A methionine lies among several leucines on the helical face of our target, a Ferritin/DPS domain-containing protein from Streptomycetaceae. Charged side chains border this oily patch, and the binder set against it is a nanobody.

The target: MNSPMAAESGCDLMKRLAKDLKLSIAKTQEHADQVASRIAELEAQANPDQSQISALKQALEVLRKKIEDERASLSELEDVISENC

The starting nanobody: EVQLVESGGGVVQPGGSLRLSCAASGFTSNGGIMYWYRQAAGIERELIASIVATGIALYVDSVKGRFTISRDNSENTMYLQMNSLRAEDTGLYYCAKRTSSSGGPGYFDDGDGAVWGQGTLVTVSS

Predicted complex (target, then binder):
């Protein structure tokens, strides 16, 4: 027998996941902006700490990769929602 | 050639635990969304959990709090830890993943561009 589990449709589940992805992307973008601003501050100093700048640039690349990956996942999920909802 | 292979199913008493694995091979990217479905006899497959590459996961209410999905992107493997198993959890458990940026496993058997594993059987009986 089909269960009441079908009452929380996969459509609803996928939409909730899409909402969580959008929030994660927005939060990660805000974090990336903060890191980019910190790099700019350090680079403007008279004697910049190149080791710290390099570490922050690596962290920024990780954040930007996360955004890229989550946007791709969101795009996939939006296609699935369109096909099934 | 892309493949998904499930493993870890078995017979367990109510209240018991099992850990399922889904090994993916042949995909061009390790980053796509991965899904767990289950199918009881005579019923359509039901999406029960999904996880994106960065670890964001979601579950249907009937398994939330009892099941935990996780993934190891370096091994291209997804896991489903199932605790506090009930008789109604009995069924064939499938993993699914899209091969590209089009189509996916919907609620029903056929999502365009989706790859399914063969399934691993979980039997919860006293």
């Amino acid at each position: 027998m089909n269960s009441p589990m079908a009452a929380e449709s996969g459509c609803d589940l996928m939409k909730r996941l899409a909402k969580d992805l959008k929030l994660s992307i927005a939060k990660t973008q805000e974090h990336a902006d903060q890191v980019a601003s910190r790099i700019a501050e350090l680079e403007a100093q008279a004697n910049p700490d190149q080791s710290q700048i390099s570490a922050l640039k690596q962290a920024l690349e990780v954040l930007r990769k996360k955004i890229e990956d989550e946007r791709a996942s969101l795009s996939e999920l939006e296609d699935v929602i369109s096909e099934n909802c | 050639e892309v493949q998904l292979v499930e493993s870890g199913g078995g017979v367990v008493q109510p209240g018991g635990s099992l850990r399922l694995s889904c090994a993916a091979s042949g995909f061009t990217s390790n980053g796509g969304i991965m899904y767990w479905y289950r199918q009881a006899a005579g019923i359509e497959r039901e999406l029960i959990a999904s996880i994106v590459a960065t670890g964001i996961a979601l579950y249907v209410d009937s398994v939330k709090g009892r099941f935990t999905i996780s993934r190891d992107n370096s091994e291209n493997t997804m896991y489903l830890q199932m605790n506090s198993l009930r008789a109604e959890d009995t069924g064939l458990y499938y993993c699914a993943k899209r091969t590209s940026s089009s189509g996916g496993p919907g609620y029903f058997d056929d999502g365009d561009g989706a790859v399914w594993g063969q399934g691993t059987l979980v039997t919860v009986s006293s």

Every structure and outcome here comes from computation rather than measurement. Numbering runs sequentially along each chain, without an antibody scheme. All swaps are in the binder, and each mutant is compared with the current lead, initially the starting nanobody.

## Positions 29, 58 and 98

Q: Ser29 has no stable partner, Leu58 rests on target Leu13, Arg16 and Leu17, and Arg98 meets target Val80 while forming salt bridges with Glu76 and Glu83. What follows from serine 29 to aspartate, leucine 58 to alanine and arginine 98 to tyrosine?

A: The modelled interface deteriorates, and no reliable pose emerges. Alanine may give up useful packing, but the three effects cannot be separated.

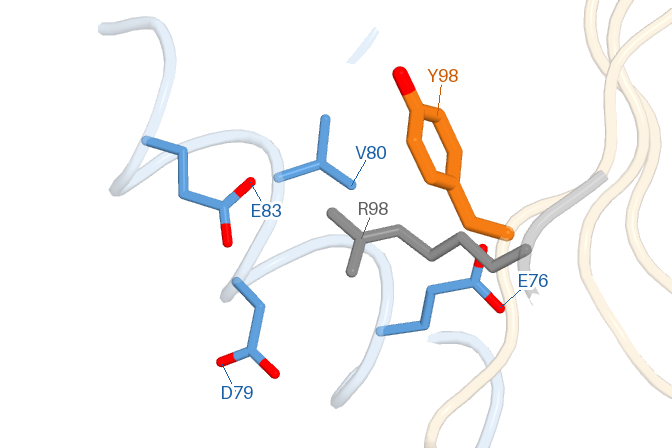
Arginine 98 (gray) to tyrosine (orange), overlaid on the earlier pose, with target Glu76, Val80 and Glu83 (blue). Here and below, any dashes link polar atoms that lie close in one sampled model; only those that persist from model to model count as bonds in the text.

## Position 98

Q: What if we swap only arginine 98 to histidine, beside those same target glutamates?

A: Again the modelled interface deteriorates, leaving the pose uncertain. Histidine is shorter and mostly neutral, so it probably loses the salt bridges without compensation.

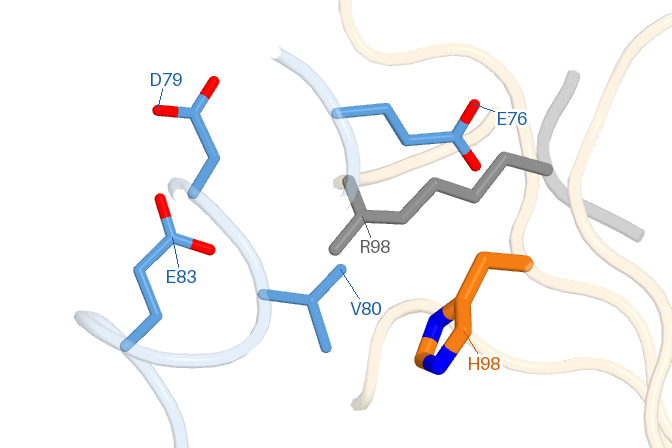
Arginine 98 to histidine, with target Glu76, Val80 and Glu83.

## Position 103

Q: Gly103, in the third binding loop (CDR3), grazes target Glu83. What does glycine 103 to methionine do?

A: The modelled interface is about the same, so we keep glycine. Methionine finds no lasting contact, which suggests its bulk goes unused.

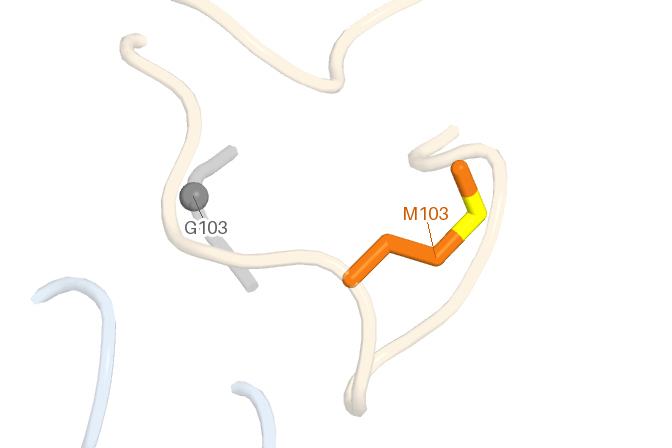
Glycine 103 to methionine, with the old binder overlaid on the new pose and no target residue nearby.

## Positions 56, 58 and 107

Q: Ile56 leans on target Leu21, Leu58 on target Leu13, Arg16 and Leu17, and Tyr107 on target Gly10. How do isoleucine 56 to histidine, leucine 58 to tyrosine and tyrosine 107 to glutamine fare?

A: Together they make the modelled interface deteriorate. The new contacts are uncertain, though polar rings in CDR2 may suit the target's leucines poorly.

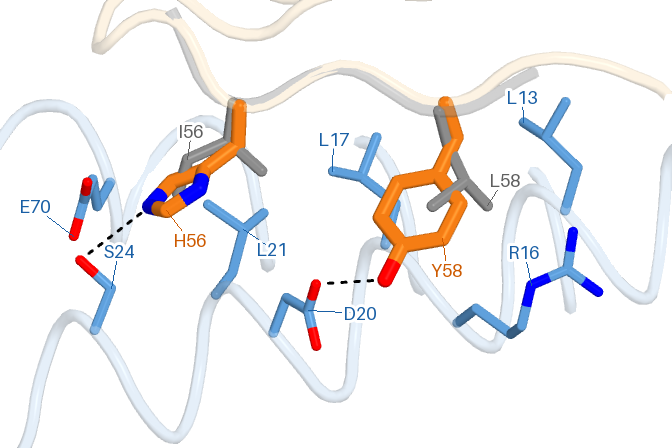
Leucine 58 to tyrosine and isoleucine 56 to histidine, with target Leu13, Arg16, Leu17 and Leu21.

## Position 101

Q: Ser101 in CDR3 brushes target Asp79. What do you expect from serine 101 to threonine?

A: The modelled interface holds level, and serine stays. Threonine has no persistent partner, so its extra methyl group probably buries little.

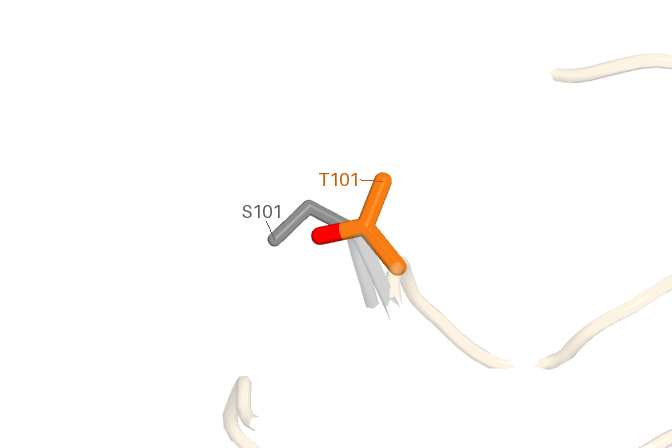
Serine 101 to threonine, with no target residue close enough to draw.

## A ring at position 52

Q: Val52 in CDR2 nestles against target Leu17, Leu21 and Ser73. What happens with valine 52 to tryptophan?

A: The modelled interface deteriorates. The binder cannot be placed reliably, perhaps because the large indole ring crowds the target's helices.

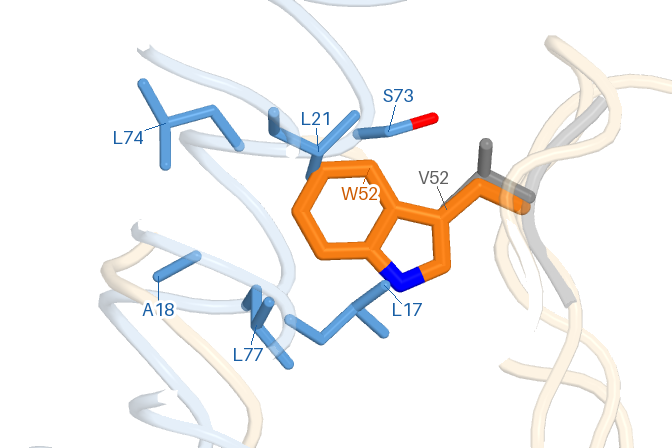
Valine 52 to tryptophan, overlaid on the earlier pose, with target Leu17, Leu21, Ser73 and Leu77.

## An extra carbon at position 52

Q: And valine 52 to isoleucine, facing the same target residues?

A: Here too the modelled interface deteriorates, with no trustworthy pose. Isoleucine keeps valine's branching and oily character, so space seems to be the constraint.

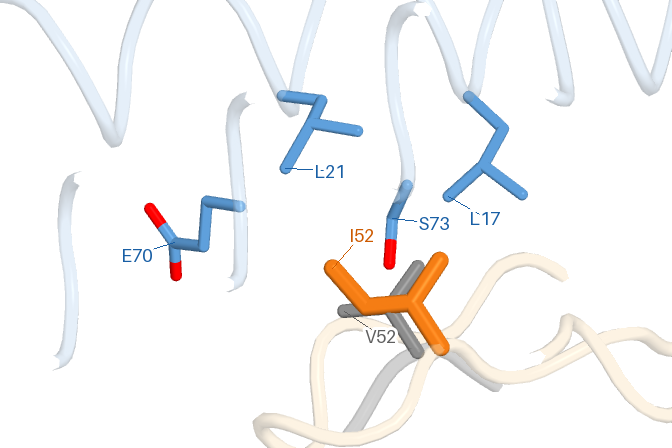
Valine 52 to isoleucine, with target Leu17, Leu21 and Ser73.

## Position 33

Q: Ile33 in CDR1 lies against target Ser73, Glu76 and Leu77. How does isoleucine 33 to tyrosine compare?

A: This mutant's modelled interface deteriorates. Its pose is unresolved, but a long, rigid ring may not fit where the compact isoleucine does.

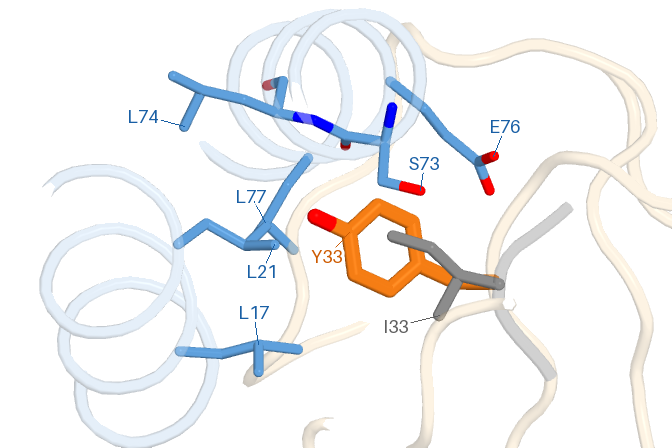
Isoleucine 33 to tyrosine, overlaid on the earlier pose, with target Ser73, Glu76 and Leu77.

## A charge at position 35

Q: Tyr35 in CDR1 forms a hydrogen bond with target Glu76. What comes of tyrosine 35 to arginine?

A: The modelled interface deteriorates, and no dependable contacts can be read. Arginine could in principle pair with glutamate, but nearby target Met14 and Val80 may make this spot too oily for a charge.

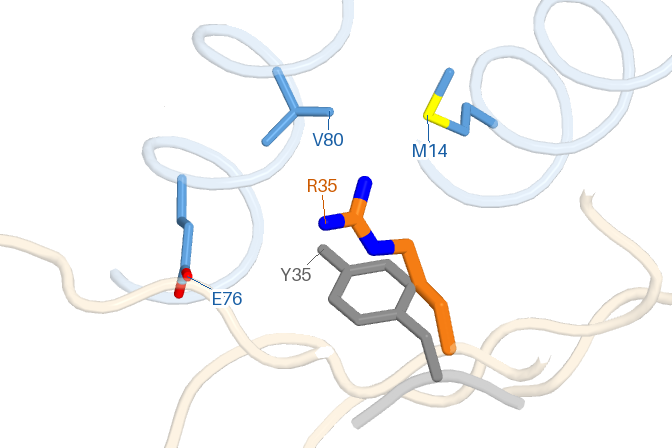
Tyrosine 35 to arginine, with target Met14, Glu76 and Val80.

## Positions 33, 35 and 105

Q: Ile33 and Tyr35 both meet target Glu76, while Pro105 skims target Val80. What about isoleucine 33 to leucine, tyrosine 35 to glutamate and proline 105 to leucine?

A: The modelled interface deteriorates, so the start remains the current lead. Repulsion from target Glu76 is plausible, although an uncertain pose and simultaneous swaps leave the cause open.

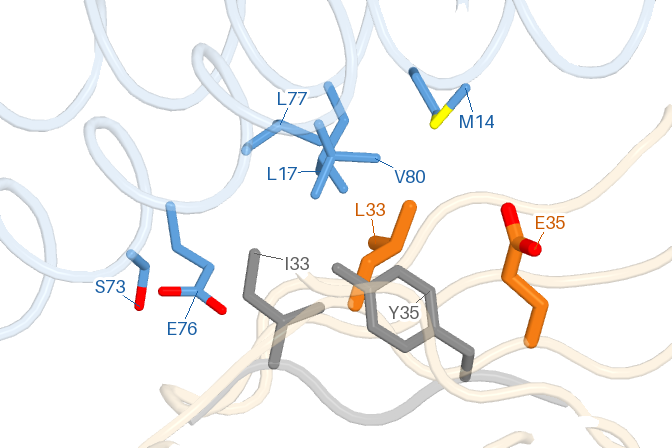
Isoleucine 33 to leucine and tyrosine 35 to glutamate, with target Met14, Glu76 and Leu77.

## Positions 52, 98 and 106

Q: Val52 sits against the target's leucines, Arg98 pairs with its glutamates, and Gly106 just reaches its Met14 and Asn84. Where do valine 52 to serine, arginine 98 to phenylalanine and glycine 106 to arginine take us?

A: With these swaps the modelled interface deteriorates, and the placement is doubtful. Lost oily packing, lost salt bridges or a less flexible loop could each contribute.

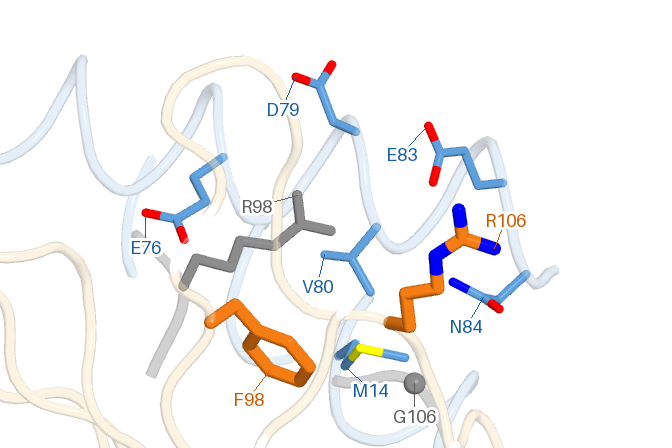
Arginine 98 to phenylalanine and glycine 106 to arginine, with target Met14, Glu76, Val80, Glu83 and Asn84.

## Position 112

Q: Asp112 in CDR3 has no regular contact with the target. What is the effect of aspartate 112 to glycine?

A: The modelled interface improves, and this mutant becomes the current lead. Glycine has no partner either, so its contacts do not explain the gain. It may free the loop or remove negative charge facing an acidic target.

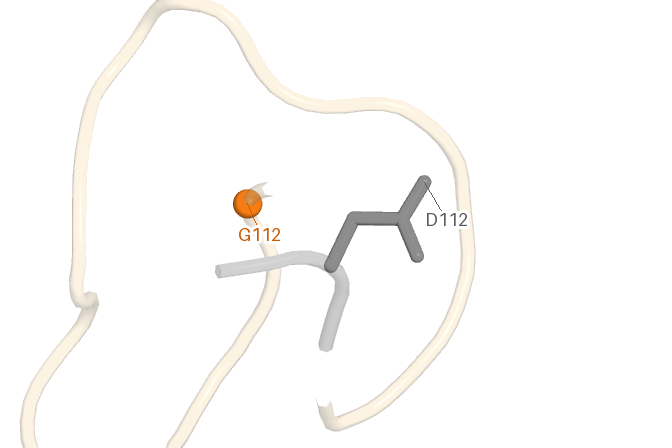
Aspartate 112 to glycine, with no target residue within drawing range.

## A ring at position 35

Q: In the current lead, Tyr35 now rests on target Met14. How does tyrosine 35 to tryptophan fare?

A: The modelled interface improves, and we carry the swap forward. Trp35 keeps target Met14 and also reaches Leu77. Its broader ring probably covers more of an oily patch, which would also fit the setbacks with charged residues here.

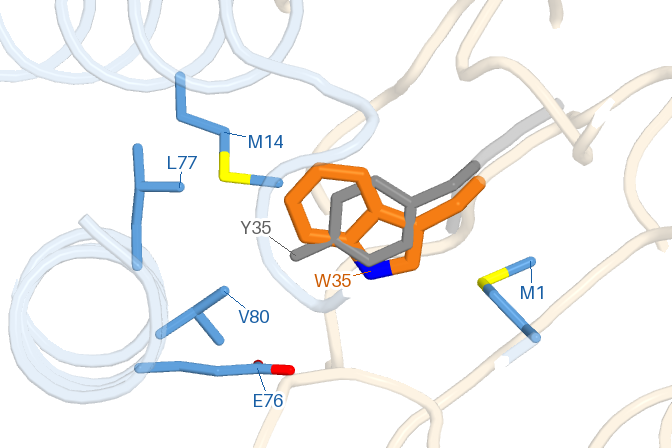
Tyrosine 35 to tryptophan, with target Met14, Glu76, Leu77 and Val80.

## Positions 52, 56 and 107

Q: Val52 still meets target Leu17, Leu21 and Ser73, Ile56 now only grazes the area around target Leu21, and Tyr107 lacks a stable partner. What follows from valine 52 to leucine, isoleucine 56 to proline and tyrosine 107 to asparagine?

A: The modelled interface deteriorates sharply, and the current lead stands. With no credible pose, we can only suspect that leucine fits badly or that proline distorts CDR2.

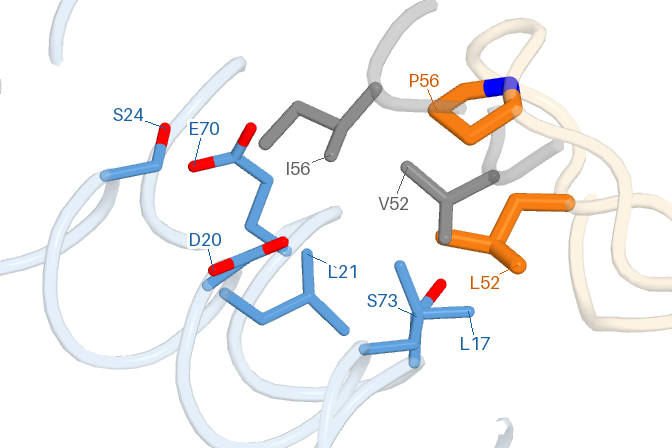
Valine 52 to leucine and isoleucine 56 to proline, with target Leu17, Asp20, Leu21 and Ser73.

## Position 31

Q: Gly31 in CDR1 lightly touches target Ser73. What do you expect from glycine 31 to lysine?

A: The modelled interface improves, so lysine joins the current lead. The binder shifts, and Lys31 lies against target Asp69 and forms a salt bridge with it. That pairing apparently outweighs the nearby positive charge of target Lys65.

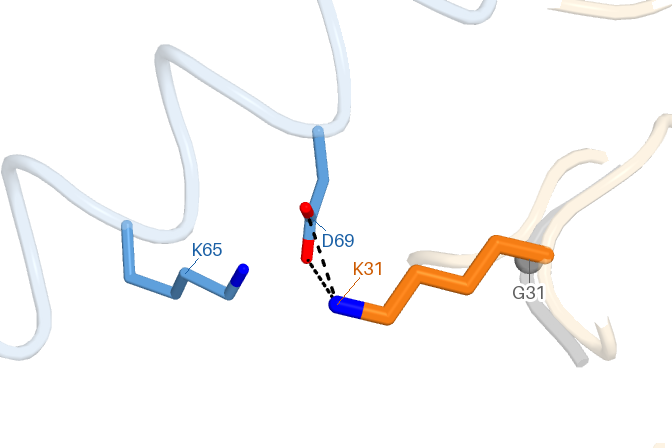
Glycine 31 to lysine, with target Lys65 and Asp69.

## Positions 98, 110 and 111

Q: Arg98 now rests on target Glu76 and Val80 and pairs with Glu83, while binder Asp110 and Gly111 have no lasting partners. What happens with arginine 98 to tyrosine, aspartate 110 to glycine and glycine 111 to leucine?

A: The modelled interface improves, and all three swaps stay. The pose moves, Tyr98 lies on target Val80 without the salt bridge, and binder Leu58 regains its contact with target Arg16. Gly110 and Leu111 make no stable contact, though they may reshape the loop. No single swap earns the credit, and since Tyr98 also appears in our first mutant, the accompanying swaps seem to matter.

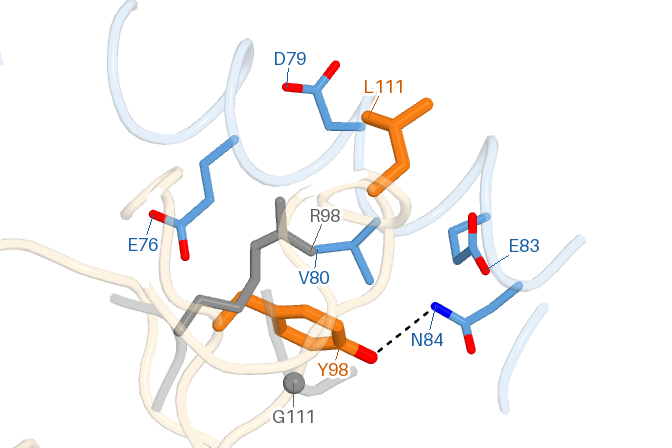
Arginine 98 to tyrosine and glycine 111 to leucine, with target Glu76, Val80 and Glu83.

## The resulting design

The best design carries Lys31, Trp35, Tyr98, Gly110, Leu111 and Gly112. It ranks far above the start, and its interface is predicted with confidence.

Its sequence: EVQLVESGGGVVQPGGSLRLSCAASGFTSNKGIMWWYRQAAGIERELIASIVATGIALYVDSVKGRFTISRDNSENTMYLQMNSLRAEDTGLYYCAKYTSSSGGPGYFDGLGGAVWGQGTLVTVSS

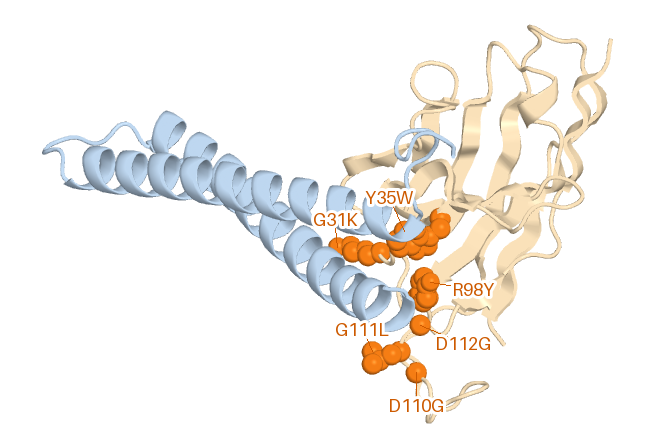
The whole final complex, with the target pale blue, the binder pale orange and side chains that differ from the start as orange spheres.

## What this target wants

The predictions favor a closely fitted hydrophobic centre. Binder Trp35 spreads a large aromatic ring over target Met14 and Leu77, while compact Ile33 meets target Ser73, Glu76 and Leu77. Binder Val52 fits against target Leu17, Leu21 and Ser73. The binder's Leu47, Ile56, Leu58 and Val60 extend this packing along the target helix from Gly10 to Leu21, though none is tested alone.

At the rim, the models favor a positive side chain at binder position 31, facing target Asp69. They also show binder Thr54 hydrogen-bonding to target Glu70, and binder Asp61 and the Tyr59 backbone engaging target Arg16, although these positions are never varied. Binder position 98 covers target Val80 with arginine or, in the altered CDR3, tyrosine. That loop fares better with fewer aspartates, for reasons the contacts leave unclear.

The predictions argue against enlarging binder Val52, even by one carbon, and against tyrosine at 33, a charge at 35 or histidine at 98. The larger side chains tried at 101 and 103 bring no predicted benefit.